# A nanobody against a Rad60/SUMO-like domain

The target was a Rad60/SUMO-like domain-containing protein from the IRL clade: MSNMASNDDKLASKGKSLVKAEDDGIVYVKISIKGLDGRELFFKVNQDKFLVRAFKKYCEEMELEYHTMQFLLDDGQRIRGEHQTPKMLNVENGAEITAANPQTGGGGPTL

The starting binder was a nanobody (VHH) of 113 residues: QVQLQESGGGLVQAGGSLRLSCAASGNISTIGRMGWYRQAPGKEREFVAAIFSNDIIFYADSVKGRFTISRDNAKNTVYLQMNSLKPEDTAVYYCASLRGNYWGQGTQVTVSS

Computed backbone of the complex, before any changes:
Amino acid sequence: MSNMASNDDKLASKGKSLVKAEDDGIVYVKISIKGLDGRELFFKVNQDKFLVRAFKKYCEEMELEYHTMQFLLDDGQRIRGEHQTPKMLNVENGAEITAANPQTGGGGPTL
Amino acid sequence: QVQLQESGGGLVQAGGSLRLSCAASGNISTIGRMGWYRQAPGKEREFVAAIFSNDIIFYADSVKGRFTISRDNAKNTVYLQMNSLKPEDTAVYYCASLRGNYWGQGTQVTVSS
């Protein structure tokens, strides 16, 4: 289930670091989304696109209802996926985002 | 590298209380969110509670209202206060830092009827 599309390009660092675009002219960041149940998926995302697409894909693969879920940075900051991009949040390669359902404490497996 | 060590498990009668502790050591600056998980015999490991560094907390429905997760940053320790214990709470309880996938060895909790 978890699979990471590998990209070995240099990552943006904090502040005014140099960022390397890939061959298509897009700067990507590699993130993971992990539910409180431990199920994890890896995404290579365009730093200038809203995170909602990755969040919805996680929910689809995990058989979760997107609108019941919160997505949080490691410090607990809640991400507004329809309005925030990795660049806006200063998300770097290797960032982990937590998927949690505040009603049930996280998504459950379908078994 | 982070090491997690649970303590506080034991045998308790239904309706009783236990407090679990999870002491963290090593490169603790890499610890993100902390959590408690449990695994009963013959069952899959399940989520119990989690706490983020800004003190946002989540609980499994089965423990909400009975269990409380908390943290003492000065001691690098996370706690699970378990009240109104039931036989179905019997399990090995694991402390985890899911950032970096660090797990403790587990502590047995047995609730007798």
């Amino acid at each position: 289930m978890s699979n990471m599309a590998s990209n070995d390009d240099k990552l943006a660092s904090k502040g005014k670091s140099l960022v390397k675009a890939e061959d298509d002219g897009i700067v990507y960041v590699k993130i993971s989304i992990k539910g409180l149940d431990g199920r994890e998926l890896f995404f290579k995302v365009n730093q200038d696109k809203f995170l909602v697409r990755a969040f919805k894909k996680y929910c689809e693969e995990m058989e979760l209802e997107y609108h019941t879920m919160q997505f949080l940075l490691d410090d607990g900051q809640r991400i507004r996926g329809e309005h925030q991009t990795p660049k806006m949040l200063n998300v770097e390669n290797g960032a982990e985002i937590t998927a949690a359902n505040p009603q049930t404490g996280g998504g459950g497996p379908t078994l | 590298q982070v090491q997690l060590q649970e303590s506080g498990g034991g045998l308790v009668q239904a309706g009783g209380s236990l407090r679990l502790s999870c002491a963290a050591s090593g490169n603790i600056s890499t610890i993100g969110r902390m959590g408690w998980y449990r695994q009963a015999p013959g069952k899959e490991r399940e989520f119990v509670a989690a706490i983020f560094s800004n003190d946002i907390i989540f609980y499994a429905d089965s423990v909400k209202g009975r269990f409380t997760i908390s943290r003492d940053n000065a001691k690098n320790t996370v706690y699970l206060q378990m009240n109104s214990l039931k036989p179905e709470d019997t399990a090995v309880y694991y402390c985890a830092s899911l950032r970096g996938n660090y797990w403790g060895q587990g502590t047995q909790v047995t609730v007798s009827s």

The site combined strand residues of the target, including L72, E96, T98 and A100, with loops bearing L36, the acidic D74–D75–G76 segment and the stretch from N101 to G106. Residues are numbered sequentially along each chain, without an antibody scheme.

All structures, and the direction of every change in binding, were predicted by computation and were not confirmed by measurement. Each variant was made from the best design so far, called the parent, and compared with it.

## CDR2 and the target's D75–G76 loop

The first mutation, I56V, shortened a CDR2 side chain that only grazed target L72 and G76. The predicted binding call was a gain, and the variant became the parent. V56 grazed the same residues, while binder R33 stopped packing against target T98. These contacts did not explain the improvement.

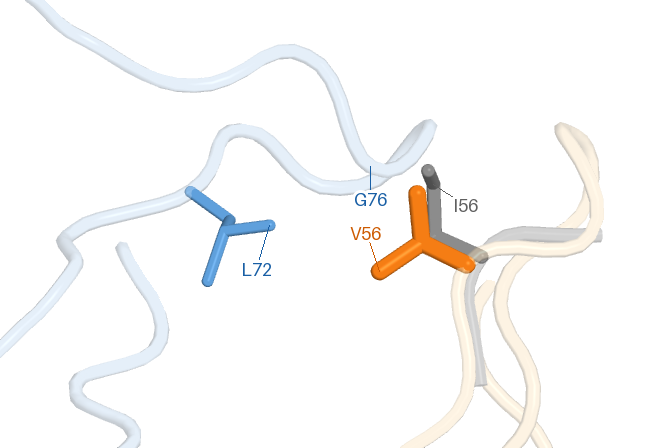
I56V beside target L72 and G76, with the old side chain in gray, the new one in orange and target residues in blue. In every panel, a dashed line is a polar contact in that particular model; only those that persist from model to model count as bonds in the text.

F52T replaced a CDR2 ring that lay against target L72, D75, G76 and T98. Predicted affinity was severely compromised, and the parent was kept. The variant could not be placed reliably on the target. Threonine was probably too small to span the surface that the ring had covered.

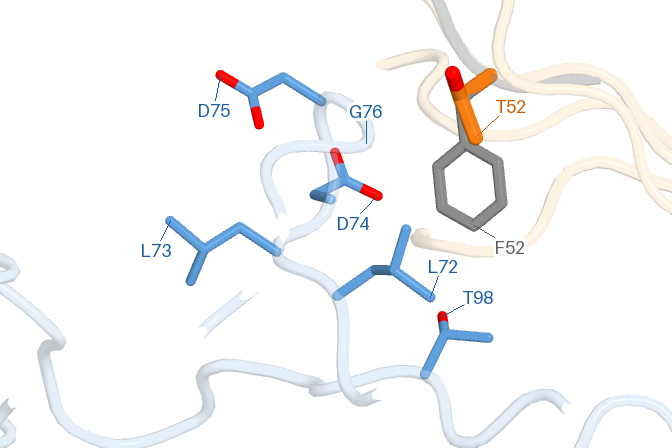
F52T laid onto the parent's pose, with target L72 through G76 and T98.

F52S exchanged the same ring, with the same contacts, for serine. Checked in silico, it looked like a large downgrade, and F52 stayed. Again no dependable pose emerged, consistent with a need for a broad nonpolar face between the target's strands and loop.

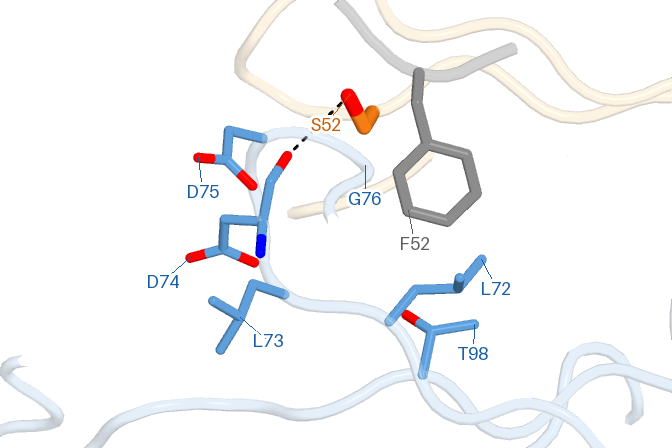
F52S with target L72 through G76 and T98.

N54H altered a CDR2 residue that nestled against target D75 and G76. Its side chain hydrogen-bonded to their backbone, and its own backbone bonded to that of D75. Judged against the parent, the mutation conferred greatly diminished predicted binding and was dropped. H54 still rested on target D75 but lost the hydrogen bonds, suggesting that the bulkier imidazole could not reproduce the geometry of the amide.

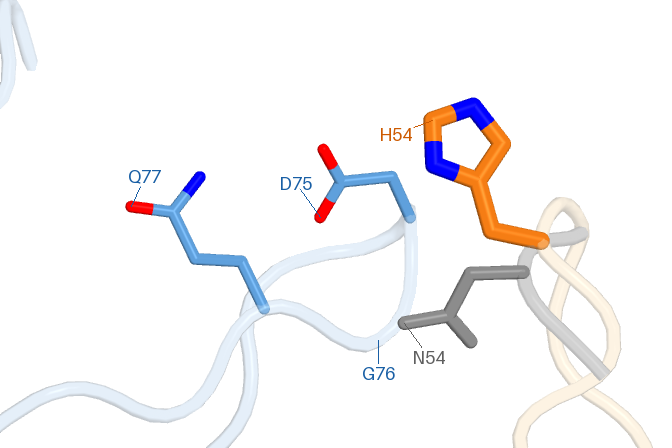
N54H with target D75, G76 and Q77.

## The CDR loops around target D74, D75 and E96

R33K changed a CDR1 arginine that, in this parent, only brushed target D74 and T98. The computed binding call was essentially no change, so R33 remained. K33 formed salt bridges with target D74 and E96 and a hydrogen bond to T98. The cost of stripping water from charged groups may have offset these new interactions.

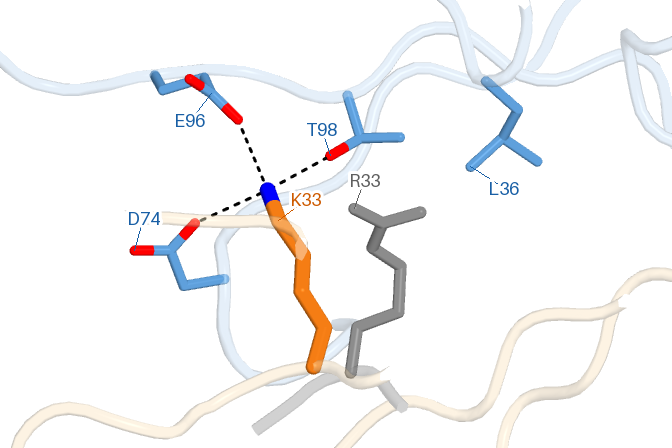
R33K with target L36, D74, E96 and T98.

G32L and D55G came together. G32 in CDR1 had made marginal contact with target D74, and D55 in CDR2 had no persistent partner. Predicted affinity improved, and both mutations entered the parent. L32 packed against target D74, while G55 still had no stable contact. The added packing may have helped, as may the removal of a negative charge facing an acidic target, but neither mutation was tested alone.

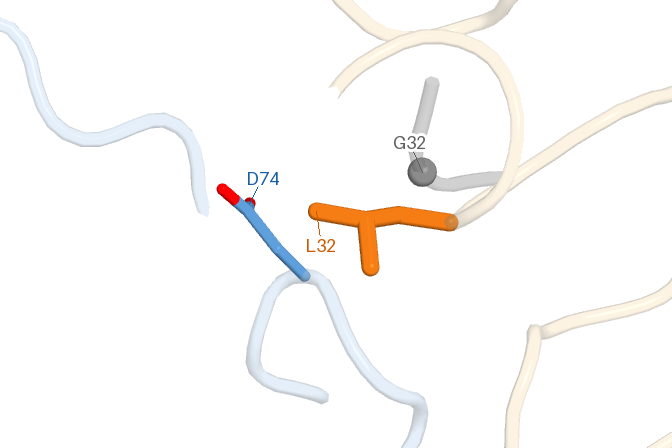
G32L with target D74.

The next variant paired F52T with N54D. F52 had covered target L72, D74, D75, G76 and T98, and N54 had hydrogen-bonded to the D75–G76 backbone. In silico, the pair looked like a major downgrade and was set aside. No reliable pose was obtained. F52T had been very costly alone, so the effect of N54D remained unclear, although aspartate lacks the amide's hydrogen-bond donor and could be repelled by target D75.

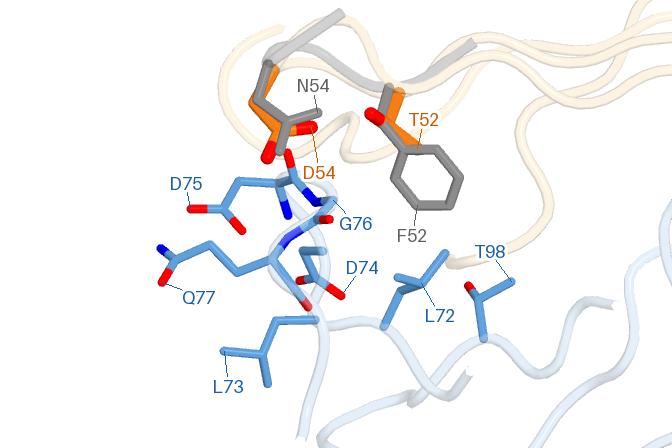
F52T and N54D laid onto the parent's pose, with target L72 through Q77 and T98.

N54F with V56I replaced the same hydrogen-bonding asparagine and restored isoleucine where valine had lightly touched target G76. Relative to the parent, the variant was predicted to bind far more weakly and was discarded. Its position on the target was uncertain. The reversal at 56 may have contributed, but the earlier histidine result suggested that a ring at 54 was also a poor substitute for the amide.

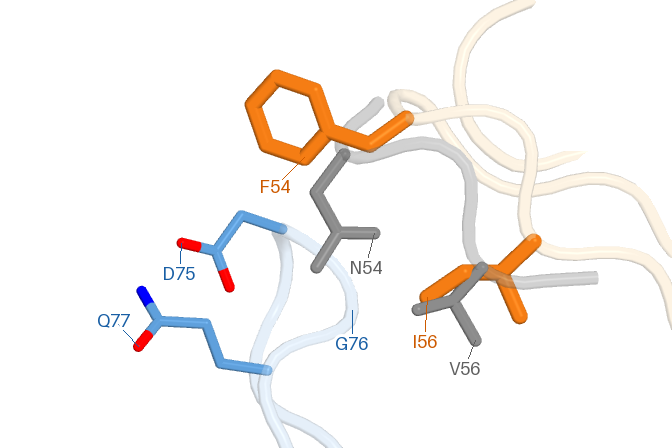
N54F and V56I with target D75, G76 and Q77.

R33K was then made in the parent carrying L32 and G55. Here R33 packed against target D74 and E96, formed salt bridges with them and hydrogen-bonded to T98. The predicted call was a gain, and K33 was carried forward. Lysine kept the interactions with target D74 and T98 and bonded to the backbone of E96 in place of the salt bridge there. Binder G100 gained a backbone hydrogen bond to target E96, while binder F52 lost its packing on target D74. The smaller cation perhaps fitted these surroundings better. A mutation that had been neutral in one background was thus favored in another.

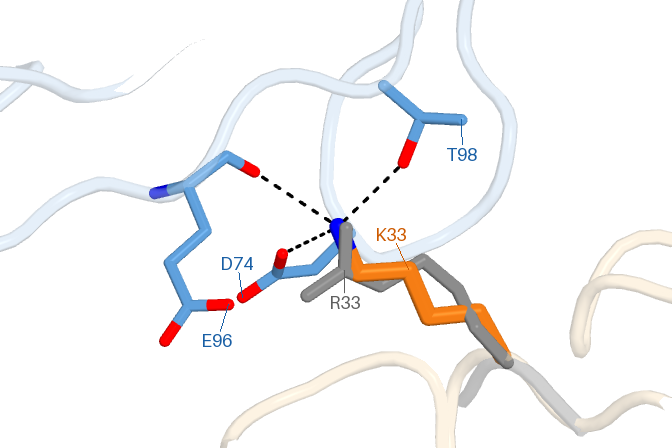
R33K with target D74, E96 and T98.

I57T and R99S were introduced together. I57 in CDR2 had no lasting target contact, whereas R99 in CDR3 formed salt bridges with target D74 and E96 and leaned on E96. Modelled affinity was compromised, and the parent stood. Neither new residue engaged the target steadily. Binder K33 traded its hydrogen bond to the backbone of target E96 for a salt bridge, binder G100 lost its bond to E96, and binder A50 gained packing on target L36. Removing a cation from the acidic patch was the likelier cause, though the mutations were not separated.

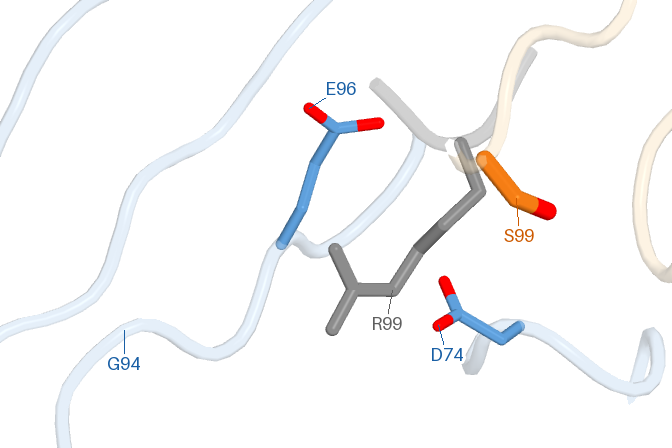
R99S with target D74, G94 and E96.

## The nonpolar patch around target L36 and A100

F58L changed a CDR2 ring that contacted target L36, L72, A100, N101 and P102. Checked computationally, it looked like a downgrade and was not kept. L58 retained packing only against target L36. Leucine preserved the hydrophobic character but apparently lacked the reach to cover the patch.

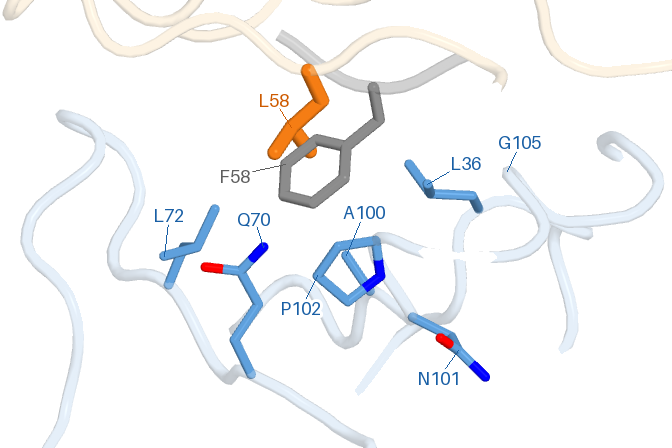
F58L with target residues including L36, L72, A100, N101 and P102.

F58G removed that side chain from the patch altogether. Compared with the parent, it conferred much weaker predicted binding, and F58 was retained. G58 scarcely reached target L36, and the binder shifted on the target, suggesting that the ring helped set its orientation.

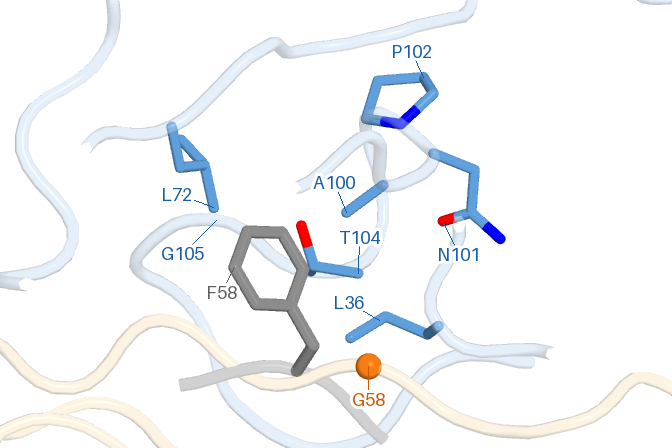
F58G with target residues including L36, L72, A100 and P102.

## The acidic loop and target T98

K33T replaced the lysine that packed and paired with target D74 and hydrogen-bonded to T98 and the E96 backbone. The computed call was a large loss, so K33 stayed. T33 made only a hydrogen bond to the backbone of target D74, and binder R99 gained packing on that aspartate. Threonine probably lacked both the length and the charge to link the loop with the strand.

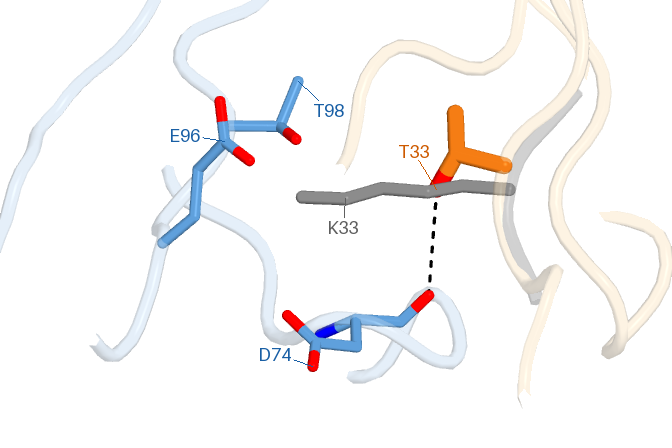
K33T with target D74, E96 and T98.

K33R with S53H changed the same lysine along with a CDR2 serine that skimmed target D75. Predicted affinity was heavily compromised, and neither mutation was adopted. R33 kept the lysine's contacts and added a salt bridge to target E96, H53 still only skimmed D75, and binder R99 gained packing on target D74. The contacts therefore did not account for the loss. Arginine had already fared less well than lysine in this background, and the size of the drop hinted at a further cost from histidine.

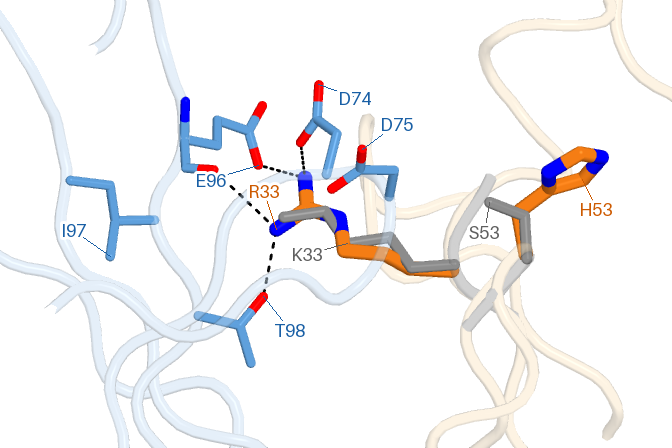
K33R and S53H with target D74, D75, E96, I97 and T98.

F52S was combined with N101K. F52 had rested on target L72, D75, G76 and T98, while the binder's N101, in CDR3, had only fleeting contact with target K34. In silico, this looked like a steep downgrade, and the parent was unchanged. As with every variant lacking F52, no trustworthy pose was found. Loss of the ring could have sufficed, leaving the effect of N101K unknown.

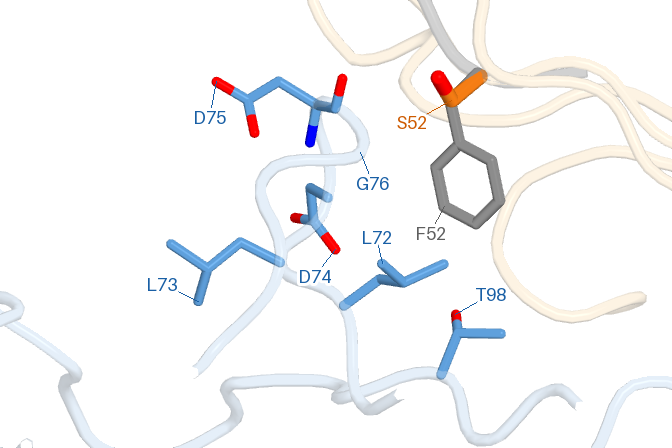
F52S laid onto the parent's pose, with target L72 through G76 and T98.

## CDR2 along the target's A100–G106 stretch

Y59F removed the hydroxyl from a tyrosine in light contact with target T104 and G105. Judged against the parent, it conferred no appreciable change in predicted binding, and Y59 was kept. F59 grazed only target T104, so the hydroxyl seemed to contribute little at this edge of the interface.

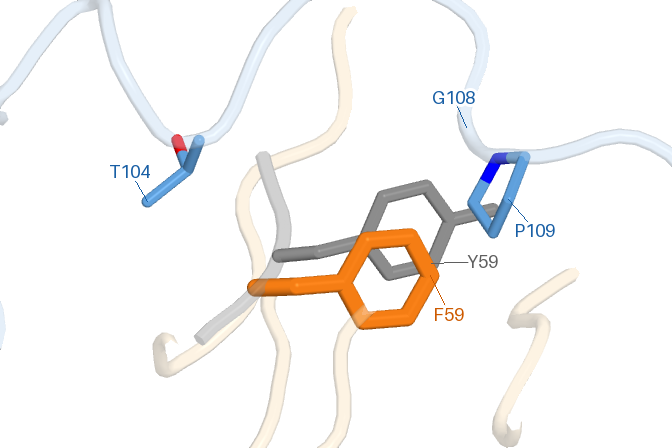
Y59F with target T104, G108 and P109.

F58V put a branched aliphatic side chain in place of the ring spanning target L36, L72 and A100 through P102. The predicted call was a large loss, and the parent remained. V58 packed against target L36 alone. Valine and glycine both fared worse than leucine, consistent with a need for size as well as hydrophobicity.

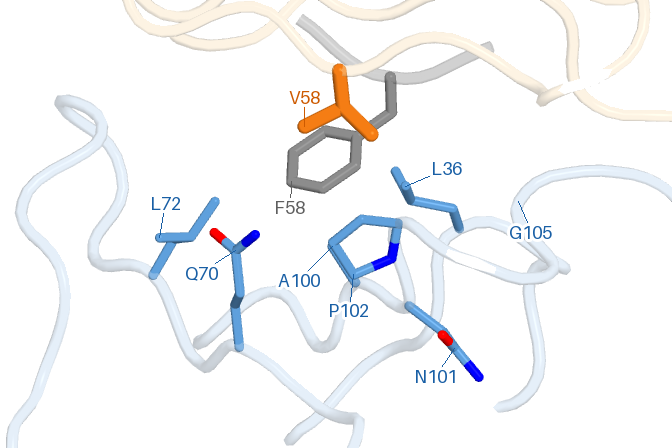
F58V with target residues including L36, L72, A100, N101 and P102.

S53M with F58L replaced both the serine at the fringe of target D75 and the ring on the nonpolar patch. Computed affinity was severely compromised, and the variant was not retained. M53 hardly touched target D75, while L58 packed against target L36, A100 and G105. F58L alone had cost less, suggesting that methionine added a penalty that its contacts did not reveal.

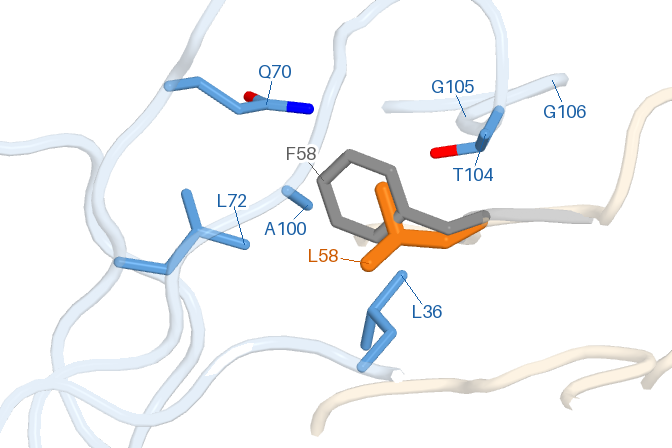
F58L with target residues including L36, L72, A100 and G105.

## The interface as a whole

The best design carried G32L, R33K, D55G and I56V: QVQLQESGGGLVQAGGSLRLSCAASGNISTILKMGWYRQAPGKEREFVAAIFSNGVIFYADSVKGRFTISRDNAKNTVYLQMNSLKPEDTAVYYCASLRGNYWGQGTQVTVSS

It was predicted to bind far better than the starting nanobody, and its interface was modelled with confidence.

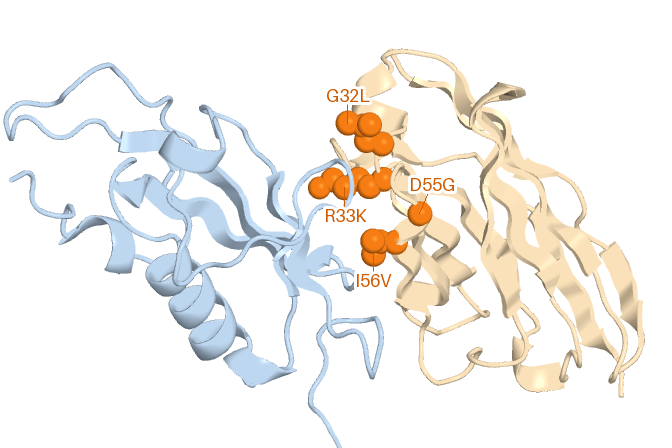
The whole final complex, with the target in pale blue, the binder in pale orange and the side chains that differ from the start as orange spheres.

The predictions favored aromatic rings at binder positions 52 and 58, with F52 across target L72, D75, G76 and T98, and F58 across target L36, L72 and A100 through P102. They also favored the compact amide of N54, hydrogen-bonded to the backbone of the target's D75–G76 loop.

The target's D74 and E96 were best met by long, positively charged side chains: lysine at binder position 33, once L32 and G55 were present, and probably arginine at 99. L32 and G55 were favored as a pair, and valine was preferred to isoleucine at 56. Framework residues Y37, F47 and K64 also contacted the target but were never varied, while position 59 accepted either tyrosine or phenylalanine.

The predictions argued against smaller side chains at 52 or 58, a ring at 54 and a short, uncharged residue at 33. Less directly, because the evidence came from paired mutations, they also argued against adding bulk at 53 or removing the charge at 99.